How can a small helical protein grip a surface where charged side chains sit beside exposed hydrocarbon? Covering a nonpolar group can favor binding, but taking a charge out of water is costly unless it finds a partner. Here that surface belongs to a restriction endonuclease, and the binder is an 82-residue miniprotein.

Target sequence: MPSPEEEPVEEQVNFYEDTRARADELISDIIARIDPYDFQDLVAAVLRAMGFRTRVSPPGPDGGTDIVAHPDPLGFEQPRICVQVKHTKGSTGAPDVRNFRATLGPDDKGLFVSTGGFSSDANREPLRAGPALTLMDRDRFVDLLTEHYEQMEPEYQAMVPLRKVYIPVKTE

Starting binder: SREDKRLLNMVTQDLVRALARLREEGANPKEYYLRVVVVARRSMQKEVTKEIKETFKDAKAEGMDYKYEIEFILPEEELLLQ

Co-folded model of the target and the binder:
């Protein structure tokens, strides 16, 4: 005789994993539909939610840096974070990562955000000597956004509308 | 799948960041034996191993020739260890 009620822990683990994966997929789909210039502003908004002061570059042929972030309002303290944002379906390759890193000063820290992700060779570029460099794909950006969501300005929360829910768990 | 790609990218990026930090701290690779612990289902372990080996190969080319081992923990085992 089958006992359908004998699998509570394993089924709860699978349910939580499936629910989390579905939520991540839905959030990623919202991100994918955001206009590239709005996405730059969203990246800056997440950095502000983390406590940074940001300056977004105007649209145009500005080169490799879309956002500059500092810990302090006057921009005197380190780290000075230079951010490039690439919001396309295409994967970012090693040459683009190298070109961005070449624009950094010796004390700058680089953040490259690519919603299309990075090639394997690109992911290993930070091993090379030079200014510190962090590569952030869409999934890592979503993790960062959700971690700091409560501190984001309401305008940018509205761009990615989320609501937390509590899921009951069985305990003994 | 998207989750598989996410795992490979995360492992590579986290390992690269750790190696770069050791280099900044002046670590002598000959004095270290690194244990790389990865939570991954069995079907992904071959691909994760390949990515880790490629990363250490590139690190060796940059003067970071570490001895290392790879240890896998299954996702269900990680949850039970809480």

All structures and binding effects described here are predictions rather than measurements. Each design is compared with the baseline, the best design so far.

## Tryptophan at 16

The binder's V16, in helix 1, rests against target R124, P126 and L127. What does V16W do? The predicted effect is strongly negative. No reliable binding pose emerges, suggesting that the indole is too large for this spot.

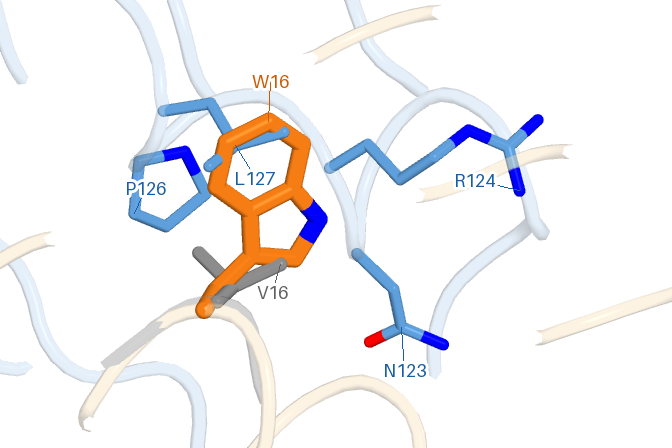
V16W laid onto the earlier pose near target N123, R124, P126 and L127, with the old side chain gray, the new one orange and target residues blue. The close-ups each come from a single predicted structure, whose polar contacts are dashed; the description keeps to bonds found in a majority of the models.

## Charge reversal at 62

Binder E62, in helix 2, lies against target L127 and R128. How does E62R fare? It is predicted to be deleterious. The arginine still reaches L127, but probably repels R128, and binder A59 loses contact with L127.

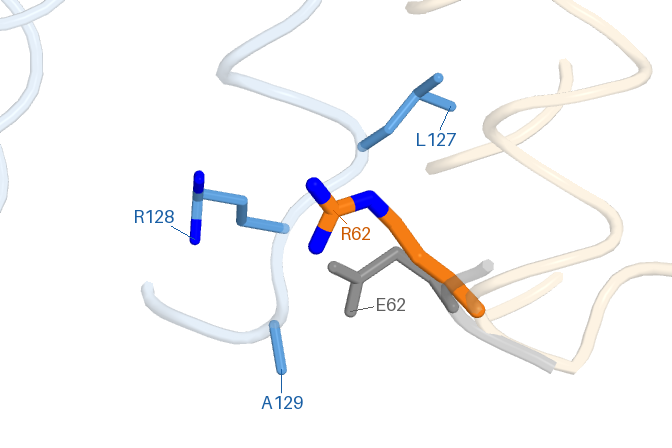
E62R beside target L127, R128 and A129.

## A shorter acid at 51

In helix 2, binder E51 hydrogen-bonds to target S120 and forms a salt bridge with R124. Does E51D matter? The mutation is predicted to be neutral. Aspartate makes no lasting target contact, so those interactions seem dispensable.

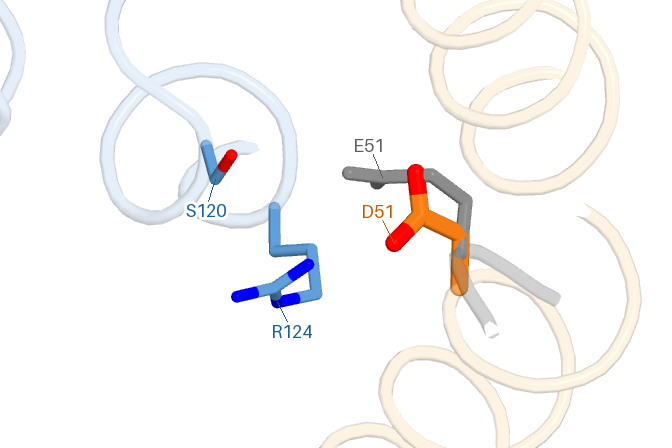
E51D near target S120 and R124.

## Serine at 9

Binder N9, in helix 1, hydrogen-bonds to target N123. What follows from N9S? The predicted effect is positive, and this becomes the baseline. Serine keeps the bond, perhaps with less flexibility to give up, though the contacts alone do not explain the gain.

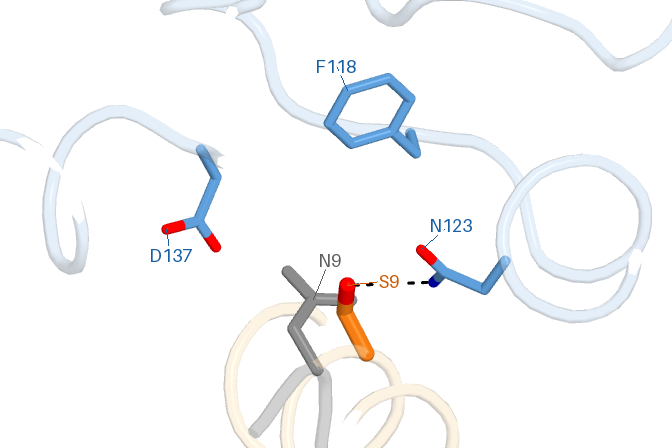
N9S with target F118, N123 and D137.

## Mutations in all three helices

Binder T12 touches target N123 and E54 grazes R124, while M10 and E76 have no steady partners. What about M10R+T12I+E54Q+E76Q? The combination is predicted to be strongly beneficial and becomes the baseline.

I12 spreads across target S120, N123 and R124, Q54 leans on R124, Q76 hydrogen-bonds to target E10, and R10 brushes D139 and R140. Binder Q13 loses a contact with L135. Broader coverage may help, but no single mutation can take the credit.

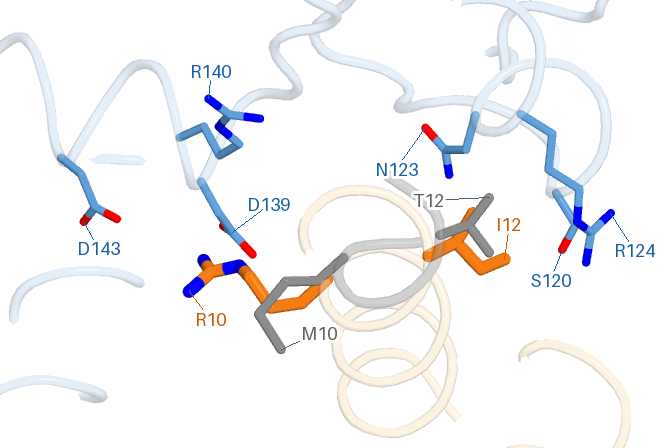
T12I and M10R near target S120, N123, R124, D139 and R140.

## Acids and aromatics

Binder R6 pairs with target D139, R10 skims D139 and R140, E51 pairs with R124, and A59 touches L127. How does R6E+R10E+E51F+A59W compare? Its predicted effect is strongly negative.

F51 covers target N123, R124 and L127, and W59 bonds to the L127 backbone. However, E6 faces the like-charged D139, binder E10 has no partner, and S9 and Q13 lose contacts with N123. Disturbing helix 1 may outweigh the aromatic contacts.

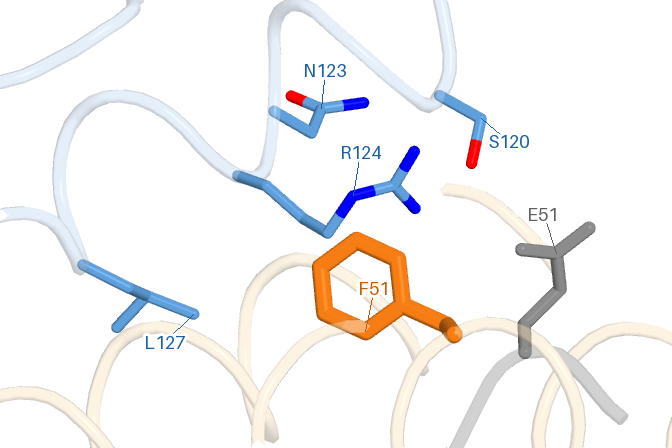
E51F with target S120, N123, R124 and L127.

## Charge reversal at 17

Binder R17 sits near another positive charge, target R140. Does R17E change the picture? The predicted effect is negligible, although a salt bridge to R140 forms. Water may screen this pair, so that neither repulsion nor attraction counts for much.

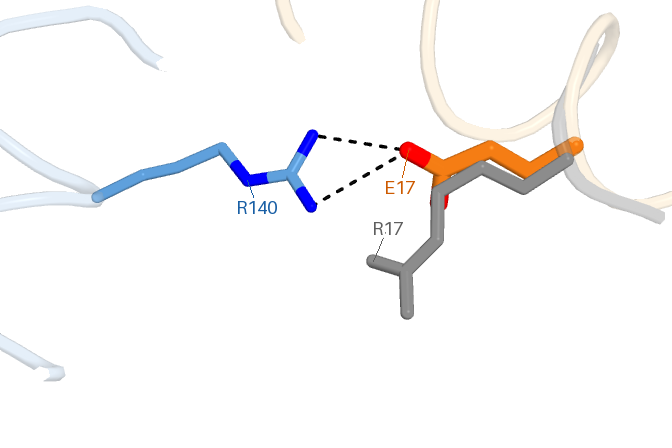
R17E beside target R140.

## Four polar replacements

Binder R6 and E51 pair with target D139 and R124, respectively. L19 touches L127, while E62 contacts R128 and bonds to the A129 backbone. What comes of R6K+L19E+E51Q+E62D? It is predicted to be highly deleterious.

K6 keeps its salt bridge and Q51 bonds to target S120 and R124. But E19 puts a charge against L127, D62 hardly reaches the target, and binder R23 and A59 lose L127. Poorer coverage of that leucine is a plausible cause.

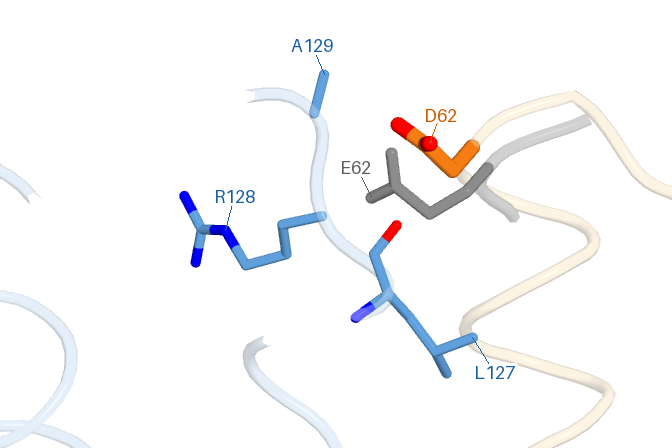
E62D near target L127, R128 and A129.

## More hydrophobic side chains

Binder R23 and E62 bond to the target backbone at L127 and A129, respectively. A59 touches L127, and R10 skims D139 and R140. How does R10L+R23I+A59L+E62Y do? The predicted effect is large and negative.

L59 and Y62 contact target L127, but I23 only grazes it, and L10 just brushes R140. Both backbone hydrogen bonds disappear, and the added hydrocarbon apparently cannot make up for them.

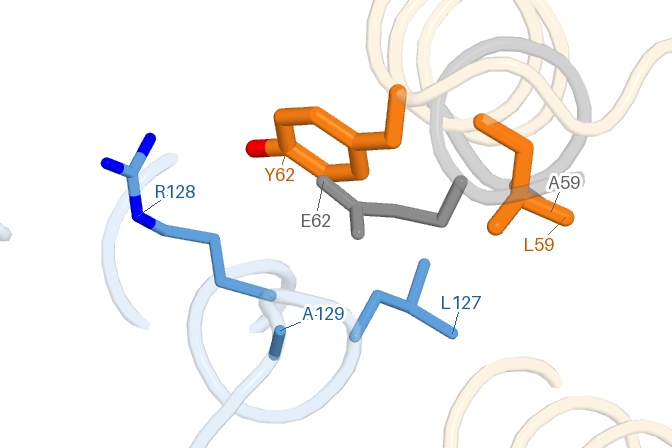
E62Y and A59L beside target L127, R128 and A129.

## Valine at 20

Binder A20, in helix 1, has no steady target contact. What happens with A20V? It is predicted to be beneficial and becomes the baseline. Valine reaches target L127, as does binder M64 in this model, suggesting that a little extra bulk completes a nonpolar cradle around the leucine.

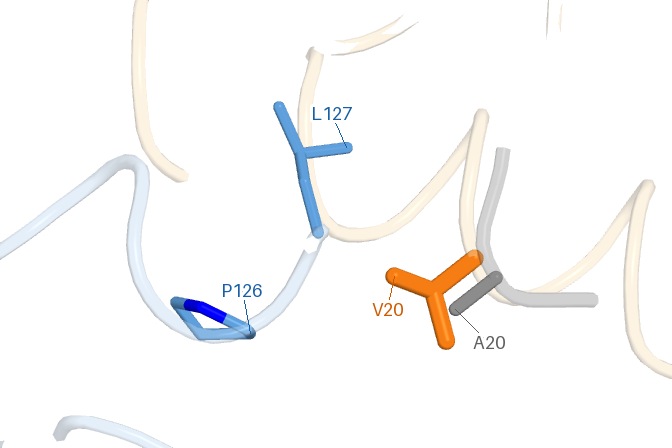
A20V near target P126 and L127.

## Tyrosines, an amide and a longer acid

Binder I12 rests on target S120 and N123, Q13 bonds to N123 and R140, D58 pairs with R124, and L80 has no partner. What is the effect of I12N+Q13Y+D58E+L80Y? The set is predicted to be strongly deleterious.

N12 and Y13 bond to the target backbone at S120 and L135, respectively, but both Q13 and S9 bonds to N123 are gone. E58 keeps R124 while approaching the acidic D121, and Y80 stays unengaged. Losing the hold on N123 may be the main cost.

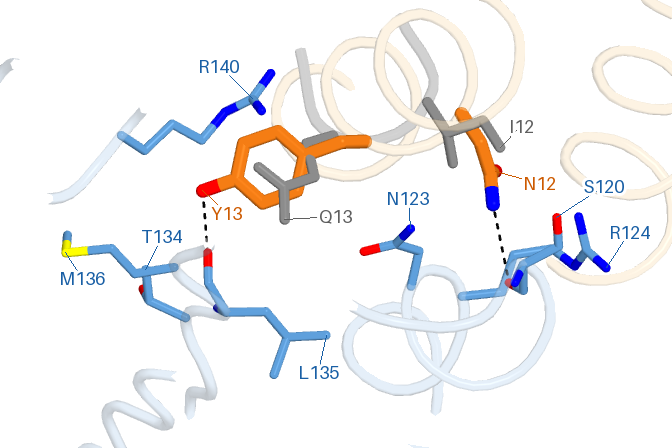
Q13Y and I12N among target S120, N123, R124, L135 and R140.

## Mostly conservative swaps

Binder V16 contacts target R124, P126 and L127, R17 lies near R140, A59 touches L127, and L79 has no steady partner. How does V16I+R17K+A59Q+L79M fare? The predicted effect is sharply negative, with no dependable pose. Crowding at 16 or a polar group at 59 could be responsible, but the mutations cannot be separated.

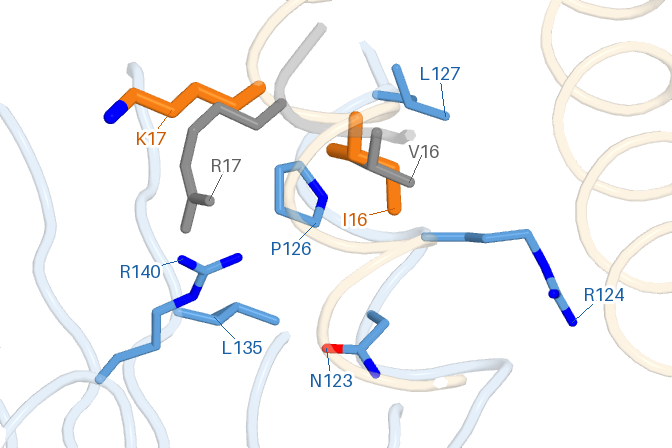
V16I and R17K near target N123, R124, P126, L127 and R140.

## Glutamine at 16

With binder V16 still against target R124, P126 and L127, what does V16Q do? It is predicted to be highly deleterious. Glutamine touches L127 and bonds to the N123 backbone, but the binder shifts, separating S9 from N123 and I12 from S120. Every replacement tried at 16 is larger than valine, so space is probably tight.

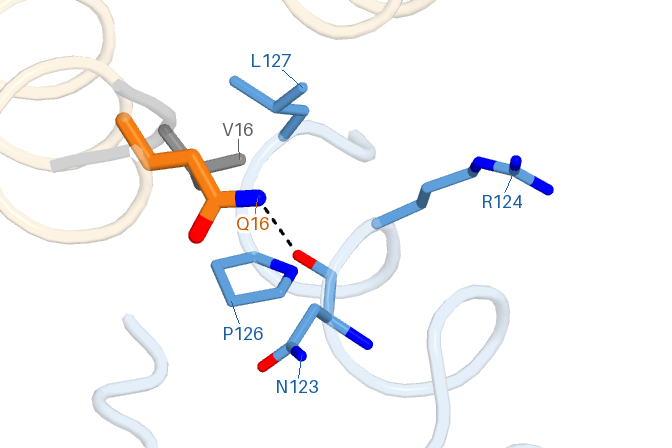
V16Q with target N123, R124, P126 and L127.

## Glutamate at 76

Binder Q76, in helix 3, now lies against target V13 and N14. Does reverting it with Q76E matter? The change is predicted to be neutral. Those contacts vanish while binder L79 picks up V13, suggesting that Q76 contributes little to the earlier four-mutation gain.

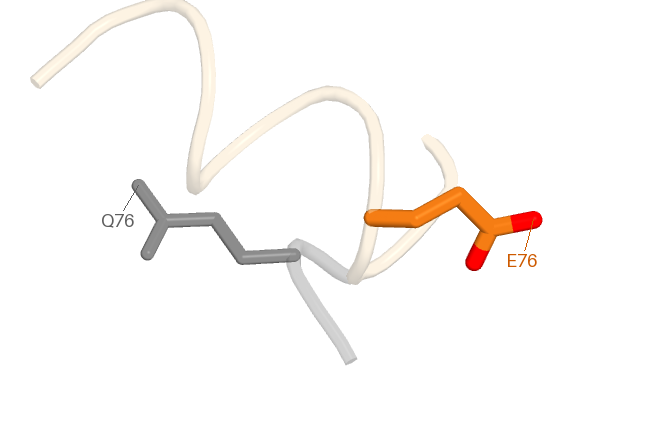
Q76E, with the old binder laid onto the new pose and no target residue close enough to draw.

## Tyrosine at 76

What if Q76Y puts a ring where binder Q76 meets target V13 and N14? The predicted effect is again negligible. Tyrosine touches and hydrogen-bonds to target E10 and N14, but this edge of the interface seems largely indifferent to the side chain.

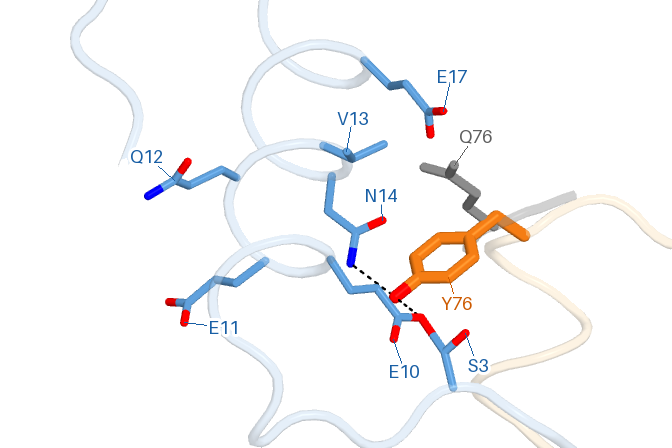
Q76Y near target E10, V13 and N14.

## Lysine at 6

Binder R6 bridges target E25 and D139, close to the positive R138. What does R6K do alone? It is predicted to be neutral. Lysine keeps only D139, which appears sufficient, so this swap is unlikely to explain the earlier loss with the four polar replacements.

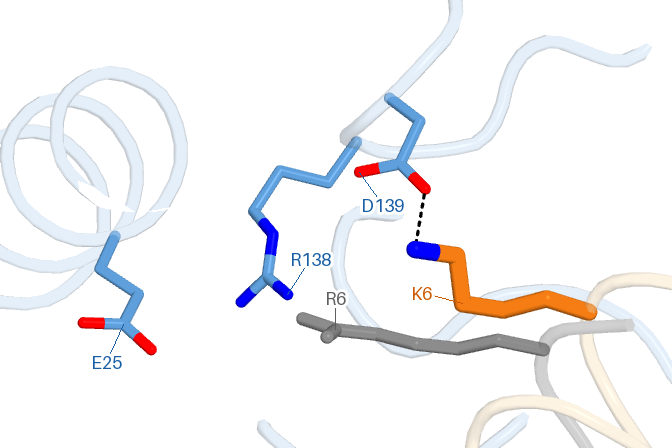
R6K with target E25, R138 and D139.

## Reshaping helix 1

Binder I12 touches target S120 and N123, Q13 bonds to N123 and R140, and L19 and V20 flank L127. How does I12V+Q13L+L19F+V20Y compare? The predicted effect is strongly negative.

V12 and F19 retain their positions' contacts, but L13 cannot make the side-chain hydrogen bonds. Y20 meets target P126 instead of L127, the pose moves, and binder V16 loses P126. Crowding and lost polar bonds may both contribute.

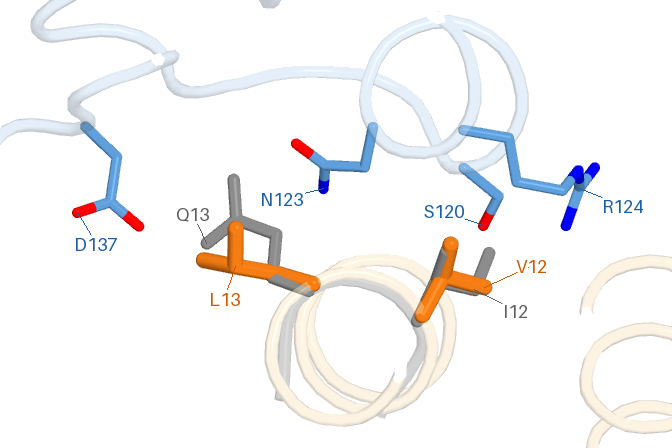
Q13L and I12V near target S120, N123, R124 and D137, with the old binder laid onto the new pose.

## What this target wants

The best design carries N9S+M10R+T12I+A20V+E54Q+E76Q and is predicted to bind far better than the start.

Final binder: SREDKRLLSRVIQDLVRALVRLREEGANPKEYYLRVVVVARRSMQKEVTKEIKQTFKDAKAEGMDYKYEIEFILPQEELLLQ

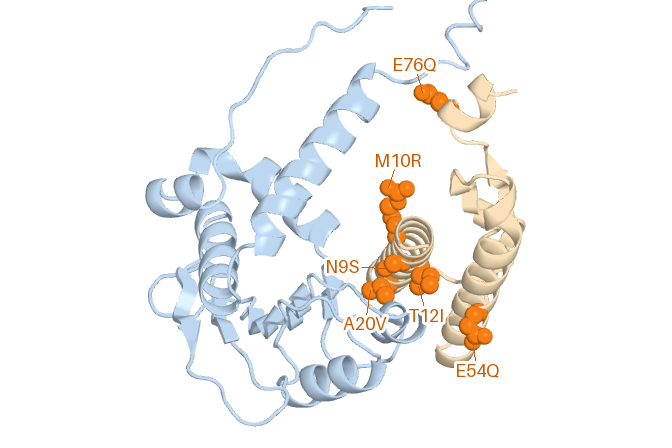
The final complex, with the target pale blue, the binder pale orange and side chains that differ from the start as orange spheres.

The predictions favor a close nonpolar fit around target L127, supplied by binder V16, L19, V20, A59 and M64. Valine is the preferred residue tried at both 16 and 20. Polar partners surround this core: S9 and Q13 for target N123, D14 for R140, D58 for R124, and R23 and E62 for the backbone from P126 to A129. I12 covers S120 and N123, and either arginine or lysine at 6 suits D139. Several of these preferences rest on contacts or grouped mutations rather than isolated changes.

Binder positions 17, 51 and 76 tolerate the single substitutions tried, and an added salt bridge or hydrogen bond there need not improve predicted binding. The models disfavor larger side chains at 16, a positive charge at 62, and combinations that crowd or uncover target L127 or give up the hydrogen bonds to N123.